The target is a bacterial ribosomal protein S18 acetylase RimI-like enzyme: MHDHVTTGFALRPARLDDIDGIFHVRTSVRENALSLDALAALGITPASIAQMVQDAPCAWVACDGPTVVGFSMVDLDEGALFAAFVLPSHEGRGIGKALVAPAEHALFARHPVAWLETARGSRAEGFYRRLGWGQASDIGGGDIRLEKQRP

The starting binder is a 125-residue nanobody: EVQLVESGGGLVEAGGSLRLSCVASGLTSSLKFMAWFRQVPGQEREFVSHITVEGGATYYADSVKGRFTISRDNAKNAMYLQMNELKPDDTAVYYCAALDKYILRIRSESQYNFWGQGTQVTVSS

Backbone model:
């Protein structure tokens, strides 16, 4: 992940017509990939995500023209950054950092401390630490919890 | 409001089987997830299994995978837990839980807002 944002993509709140693009990104990443069936078993479906997007400002997309190339999502009630994913073809362009910024703003509007879960030693862990996430604690299964204080 | 009533608990020998039932009543048309949790006295509630109301997708804790099967009968608003190859470690009070909204962390006890009274399962050696 770079420390600067590149041009050539649009960042905005997610809309209902983005749901298919969000699932395309989620199922196309190299790290932490899950199939549609695996997501459904966790209760994550187009219907469930559509309802959450309808109910609250909890998700953002990065678009290259008409194509969703990345997304982020928060659990506003729990205070968690739930997801931040970028298509492999668009990695290294500052898109991840751009997606996390509005997610953090939304979380810190409600919570003095936000948290996330990620794989220990992963590229994602390094990315979040560079964005100021820390206070790591082990949650089992090779995963850790990171926290960030409201600035 | 939703009410949940469990039944089917009891005493069974190790290696045996039991089938738990949970019948939902009230404003059940809004339910999105149903789950089983269990609790040994002096311990926190442990997730056992969940099923999505739409689509019937299932998920199991590692400790019960392959031995327990969750299912749902939409017409009766009922959920079942078929428990096979029971072990003494499966002894617990089993709770039915339900949730009437979509959430991202459906294995967490704190996310469920409707609970049954519990039914005791005792597995003797």
């Amino acid at each position: 992940m770079h420390d600067h944002v590149t041009t050539g993509f649009a960042l905005r709140p997610a809309r209902l017509d983005d749901i298919d693009g969000i699932f395309h990104v989620r199922t196309s990443v190299r790290e932490n990939a899950l199939s549609l069936d695996a997501l459904a078993a966790l209760g994550i479906t187009p219907a469930s995500i559509a309802q959450m997007v309808q109910d609250a400002p909890c998700a953002w997309v990065a678009c290259d023209g008409p194509t969703v190339v990345g997304f982020s999502m928060v659990d506003l009630d729990e205070g968690a950054l739930f997801a931040a994913f970028v298509l492999p073809s668009h990695e290294g362009r500052g898109i991840g950092k751009a997606l996390v910024a509005p997610a953090e703003h939304a979380l810190f509007a409600r919570h003095p401390v936000a948290w996330l879960e990620t794989a220990r030693g992963s590229r994602a862990e390094g990315f979040y630490r560079r964005l100021g996430w820390g206070q790591a604690s082990d949650i089992g299964g090779g995963d850790i919890r990171l926290e960030k204080q409201r600035p | 409001e939703v009410q949940l009533v469990e039944s089917g608990g009891g005493l069974v020998e190790a290696g045996g089987s039991l089938r738990l039932s949970c019948v939902a009543s009230g404003l059940t048309s809004s339910l999105k997830f149903m789950a089983w949790f269990r609790q040994v006295p002096g311990q926190e509630r442990e997730f056992v299994s969940h099923i999505t109301v739409e689509g019937g997708a299932t998920y199991y804790a590692d400790s019960v995978k392959g031995r327990f099967t969750i299912s749902r009968d939409n017409a009766k608003n009922a959920m079942y837990l078929q428990m096979n190859e029971l072990k003494p470690d499966d002894t617990a009070v089993y709770y039915c839980a339900a949730l009437d909204k979509y959430i991202l962390r459906i294995r967490s006890e704190s996310q469920y807002n409707f609970w049954g009274q519990g039914t005791q399962v005792t597995v003797s050696s």

Numbering runs sequentially along each chain, without an antibody scheme. All structures and outcomes here are model predictions, so experiments could show something different.

The site has a helical side, around the target's Ala40 to Met52, and a strand surface bearing its Phe82 and Trp115, bordered by acidic residues. The binder's CDR1 and CDR2 loops meet the helical side, while CDR3 spans both. Each variant is compared with its parent sequence, the best design so far.

Predicted binding under Phe33Tyr + Thr52Val + Ile106Val is impaired. In the parent sequence, Phe33 of CDR1 rests against the target's Gly43, Thr52 of CDR2 grazes the same area, and Ile106 of CDR3 meets the target's Leu42. Shortening Ile106 may loosen that hydrophobic contact, but the variant cannot be placed reliably, so its contacts are unknown.

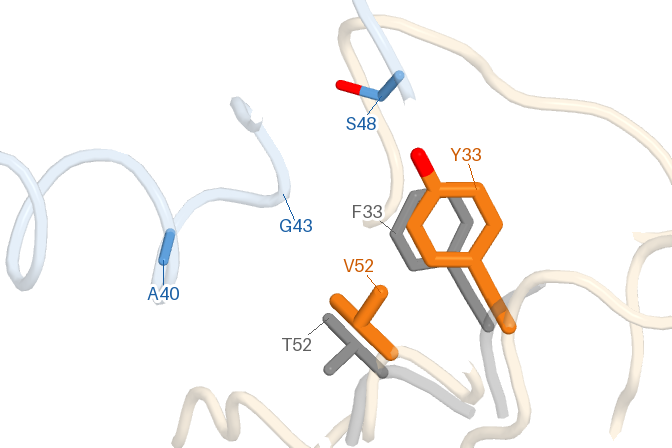
Phe33Tyr and Thr52Val near the target's Ala40, Gly43 and Ser48, with old side chains gray, new ones orange and target residues blue. Dashes in these pictures mark polar contacts in a single prediction; the text goes by what most predictions agree on, which may be fewer bonds.

Variant Tyr102Ile + Leu104Tyr behaves in the model as a compromised binder. In CDR3, Tyr102 lies along the target's Ser48, Gln51 and Met52, and Leu104 fits against its Met52, Asp75 and Phe82. No dependable complex emerges; moving the aromatic ring may uncover the helix while crowding the strands.

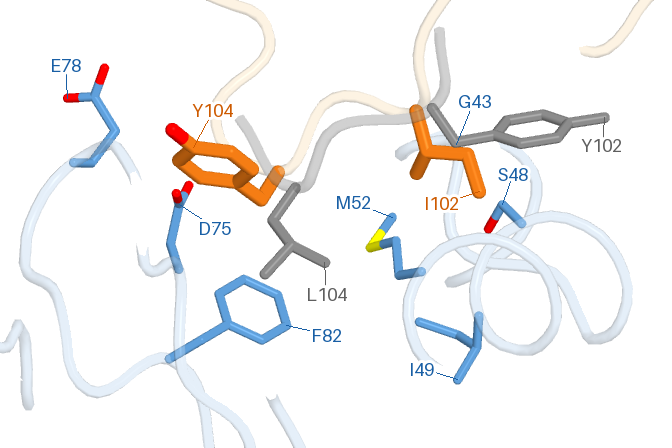
Tyr102Ile and Leu104Tyr, overlaid on the parent's pose, near the target's Ser48, Met52, Asp75 and Phe82.

The modelled interface after Phe33Tyr + Glu54Tyr + Ile103Leu is plausibly less stable. Phe33 originally contacts the target's Gly43, whereas Glu54 and Ile103 only brush its Ala47 and Met52, respectively. These modest contacts do not explain the loss, and the new arrangement is uncertain.

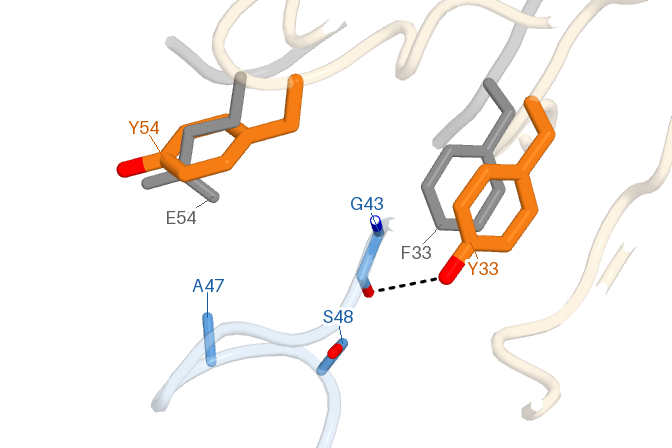
Phe33Tyr and Glu54Tyr beside the target's Gly43, Ala47 and Ser48.

In the Tyr102His + Ile106Ala variant, the predicted interaction is weakened. Histidine offers the target's helix a smaller, more polar ring, and alanine removes most of the side chain that meets the target's Leu42. Lost packing is a reasonable inference, though no trustworthy structure confirms it.

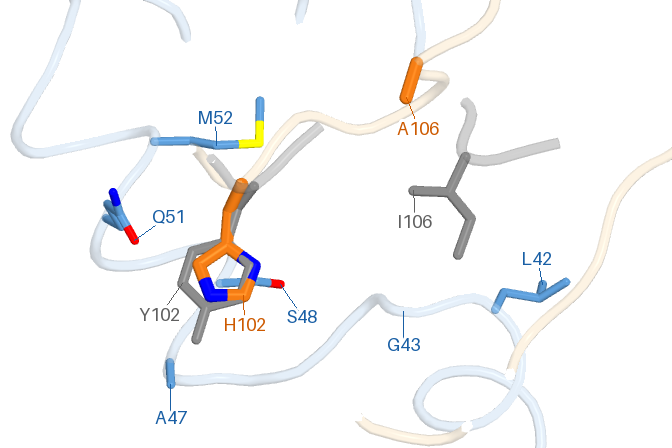
Tyr102His and Ile106Ala with the target's Leu42, Ser48, Gln51 and Met52.

If Phe33Leu + Thr52His + Tyr102Gln is engineered into this binder, the target is expected to find it a looser partner. The aromatic rings facing the target's Gly43 and the following helix both disappear, while the peripheral Thr52 grows bulkier. The binding geometry is unresolved, and any of the three could contribute.

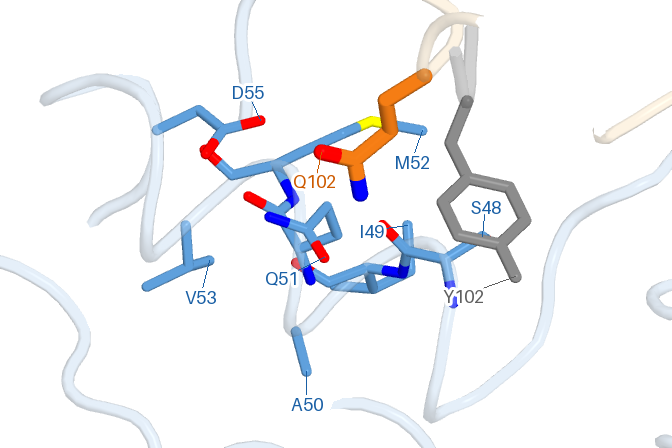
Tyr102Gln, overlaid on the parent's pose, beside the target's Ser48, Gln51 and Met52.

Consider Thr52Ser + Ala57Ile + Tyr102Asn. Relative to the parent sequence, predicted affinity is lowered. Isoleucine may be too large where Ala57 of CDR2 meets the target's Ala40, and asparagine too short to cover the helix as Tyr102 does. The model settles on no clear placement.

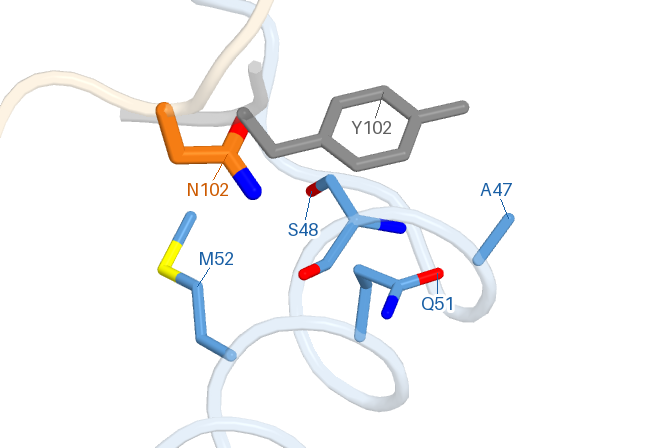
Tyr102Asn, overlaid on the parent's pose, near the target's Ala47, Ser48, Gln51 and Met52.

Computed binding under Lys101Arg + Tyr102Ile + Ile103Tyr is impaired. Lys101 forms a salt bridge with the target's Asp77, and arginine keeps the charge but changes its geometry. The new contacts are unclear, but in this combination a tyrosine at 103 apparently cannot replace the one lost at 102.

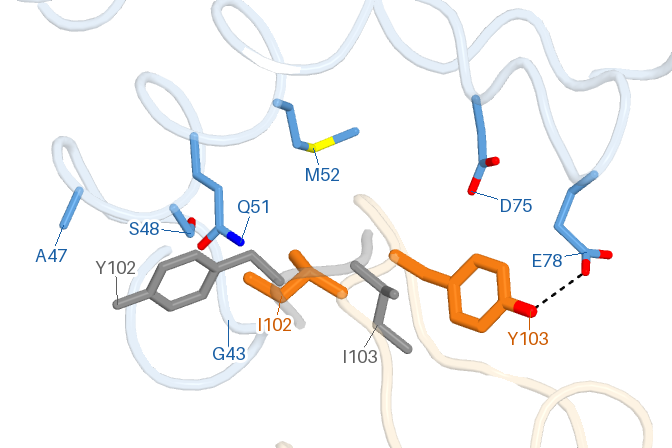
Tyr102Ile and Ile103Tyr with the target's Ser48, Gln51, Met52 and Asp75.

Variant Lys101His + Leu104Ile is predicted to be a compromised binder. Histidine is mostly neutral, making it a poorer partner for the target's Asp77. Isoleucine branches closer to the backbone than leucine and may fit less well against the target's Met52 and Phe82. Without a credible complex, both explanations remain tentative.

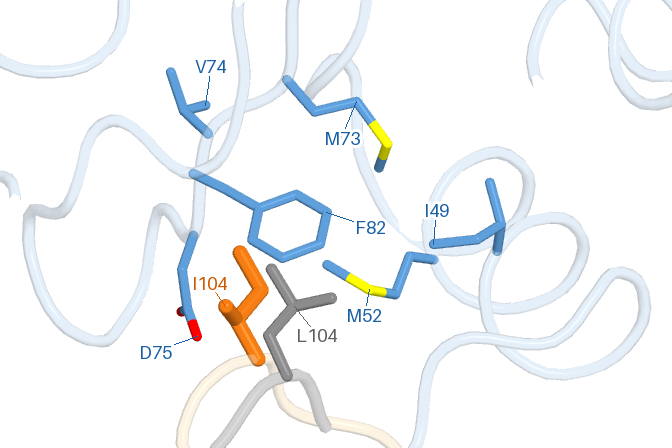
Leu104Ile among the target's Met52, Met73, Asp75 and Phe82.

The computed interface after Leu104Val + Ile106Met is plausibly less stable. Valine shortens the reach toward the target's Phe82, and methionine puts a flexible chain where isoleucine meets its Leu42. Both remain hydrophobic, which suggests that shape matters too, although the variant's position is undetermined.

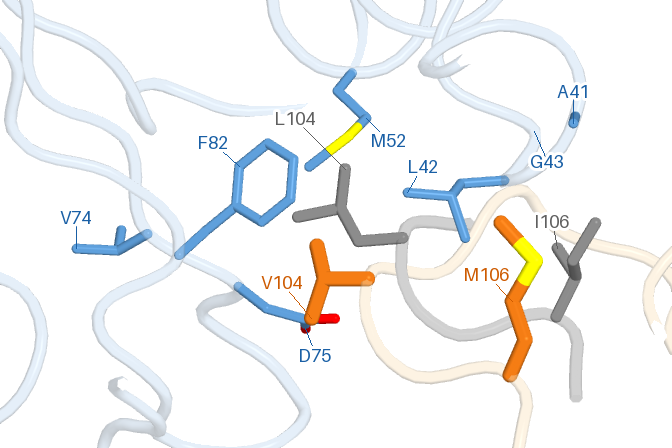
Leu104Val and Ile106Met near the target's Leu42, Met52 and Phe82.

In the Phe33Tyr + Thr52Ala variant, the modelled interaction is weakened. One mutation adds a hydroxyl beside the target's Gly43, and the other trims a residue that skims its Ala40 and Gly43. No reliable structure results, and the old contacts offer no clear cause.

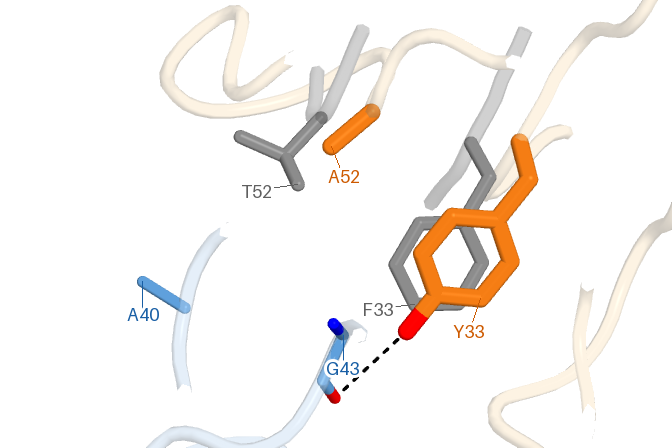
Phe33Tyr and Thr52Ala beside the target's Ala40 and Gly43.

With Thr52Val + Gln111Gly engineered in, the binder is predicted to be a tighter partner. Valine resembles threonine without the hydroxyl and lightly touches the target's small, nonpolar Ala40, Ala41 and Gly43. The binder's Ala57 also gains contact with that Ala41. However, Gly111 in CDR3 gives up glutamine's hydrogen bond and packing with the target's Glu78, and Lys101 loses its salt bridge, so contacts alone do not explain the gain. Both mutations enter the parent sequence.

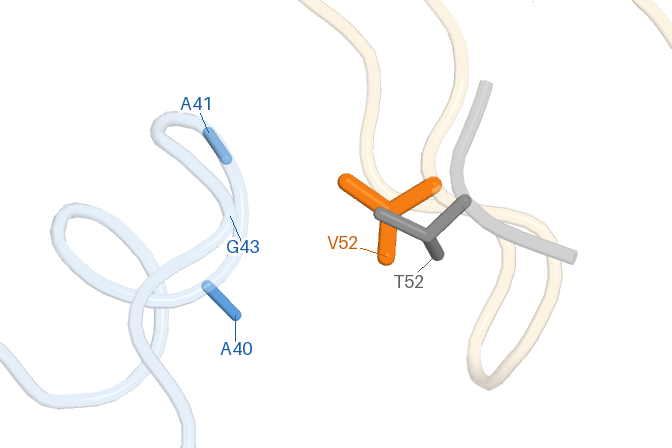
Thr52Val with the target's Ala40, Ala41 and Gly43.

Consider Val52Ala + Ile103Met + Ile106Val. Against the new parent sequence, computed affinity is sharply lowered. Two side chains facing the target's Ala40 to Gly43 stretch shrink, while the one grazing its Met52 becomes more flexible. Thinner packing around the target's Leu42 may be responsible, but the variant has no dependable placement.

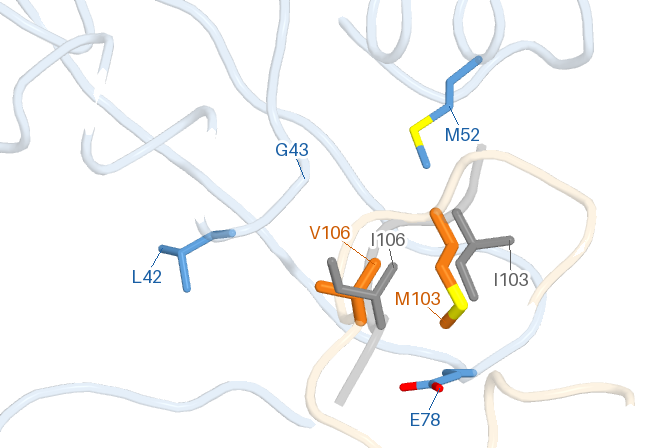
Ile103Met and Ile106Val near the target's Leu42, Gly43, Met52 and Glu78.

Predicted binding under Ala57Pro + Arg105Ser + Ile106Met is severely impaired. Arg105 in CDR3 lies against the target's Glu78 and Trp115 and pairs with its Glu117; serine has neither that reach nor that charge. Proline may also distort CDR2, and methionine may disturb the contact with the target's Leu42. The resulting complex is too uncertain to inspect.

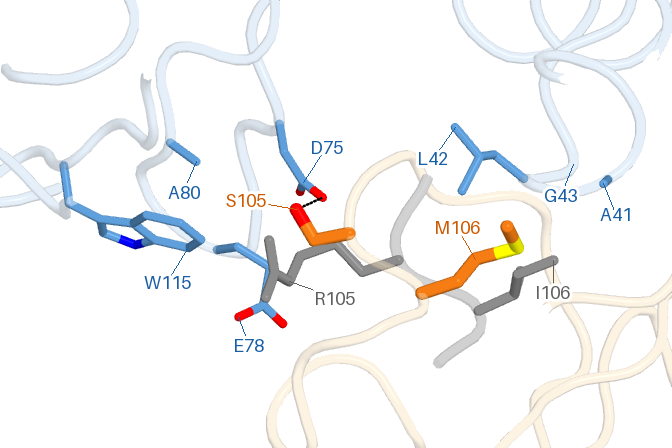
Arg105Ser and Ile106Met with the target's Leu42, Glu78 and Trp115.

Variant Phe33Tyr + Arg105Phe + Asn113Asp behaves in the model as an improved binder. Phe105 forfeits the salt bridge to the target's Glu117 but spreads across its Asp75, Glu78, Ala80, Phe82 and Trp115. A flat, nonpolar ring plausibly suits this partly aromatic patch, though its effect is not isolated. Tyr33 only brushes the target's Gly43 and Ser48, position 113 makes no lasting contact before or after, and Ala57 lets go of the target's Ala41. All three mutations are carried forward.

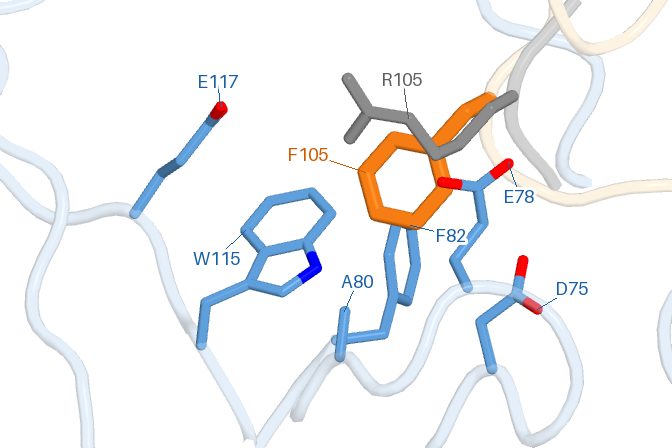
Arg105Phe among the target's Ala80, Phe82, Trp115 and Glu117.

The modelled interface after Tyr33Ile + Ile103Thr + Phe105Trp is plausibly far less stable. Tryptophan may be too large for the patch that Phe105 covers. Yet the ring near the target's Gly43 also goes, and the residue skimming its Met52 turns polar. No convincing complex is available to separate these effects.

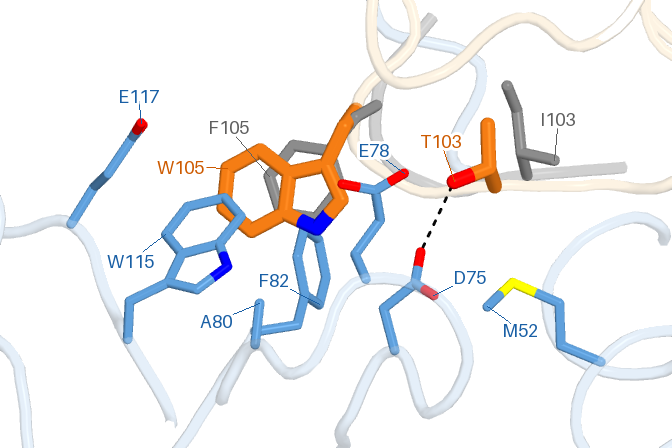
Ile103Thr and Phe105Trp near the target's Met52, Ala80, Phe82 and Trp115.

In the Gly55Thr + Leu99Val + Arg107Lys variant, the predicted interaction is strengthened. Positions 55 in CDR2 and 99 in CDR3 make no persistent contact before or after, and Lys107 drops arginine's faint touch on the target's Leu42. The effect is therefore probably indirect, perhaps through loop positioning. Tyr33 now rests against the target's Gly43 and hydrogen-bonds to its backbone, and Lys101 regains the target's Asp77. In exchange, His50 loses its hydrogen bond to the target's Ala41 backbone, and Ala57 leaves the target's Ala40. These mutations are kept.

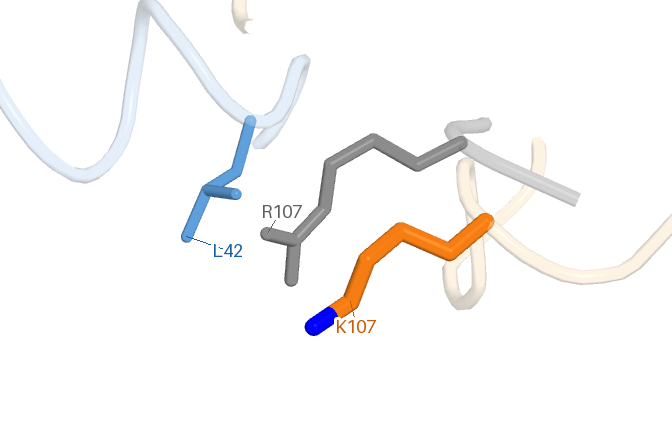
Arg107Lys beside the target's Leu42.

This last variant is the best overall, predicted to be far better than the start, with moderate confidence in its interface. It carries Phe33Tyr + Thr52Val + Gly55Thr + Leu99Val + Arg105Phe + Arg107Lys + Gln111Gly + Asn113Asp.

Its sequence is: EVQLVESGGGLVEAGGSLRLSCVASGLTSSLKYMAWFRQVPGQEREFVSHIVVETGATYYADSVKGRFTISRDNAKNAMYLQMNELKPDDTAVYYCAAVDKYILFIKSESGYDFWGQGTQVTVSS

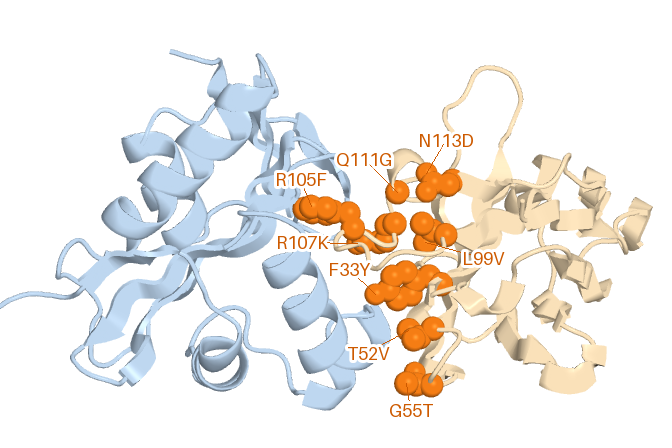
The final complex, with the target pale blue, the binder pale orange and side chains that differ from the start as orange spheres.

Against this target, the predictions favor a closely fitted, largely hydrophobic CDR3. That means tyrosine at 102 along the target's Ser48, Gln51 and Met52, leucine at 104 against its Met52, Met73, Asp75 and Phe82, and phenylalanine at 105 over its Ala80, Phe82 and Trp115. Ile106 joins Tyr59 of CDR2 in covering the target's Leu42. Polar contacts surround this core: the positive Lys101 pairs with the target's Asp77, Ser110 and the Gly111 backbone hydrogen-bond to the target's Glu78, and Tyr33 bonds to the target's Gly43 backbone.

The predictions disfavor variants that replace Lys101, Tyr102, Ile103, Leu104 or Ile106, even conservatively, and those with serine or tryptophan at 105. These are judgments on combinations, since Phe33Tyr and Thr52Val each appear in both losing and winning variants. On balance, the models favor preserving those CDR3 shapes, offering the target's aromatic patch a phenylalanine, and making further changes around the edge of the interface.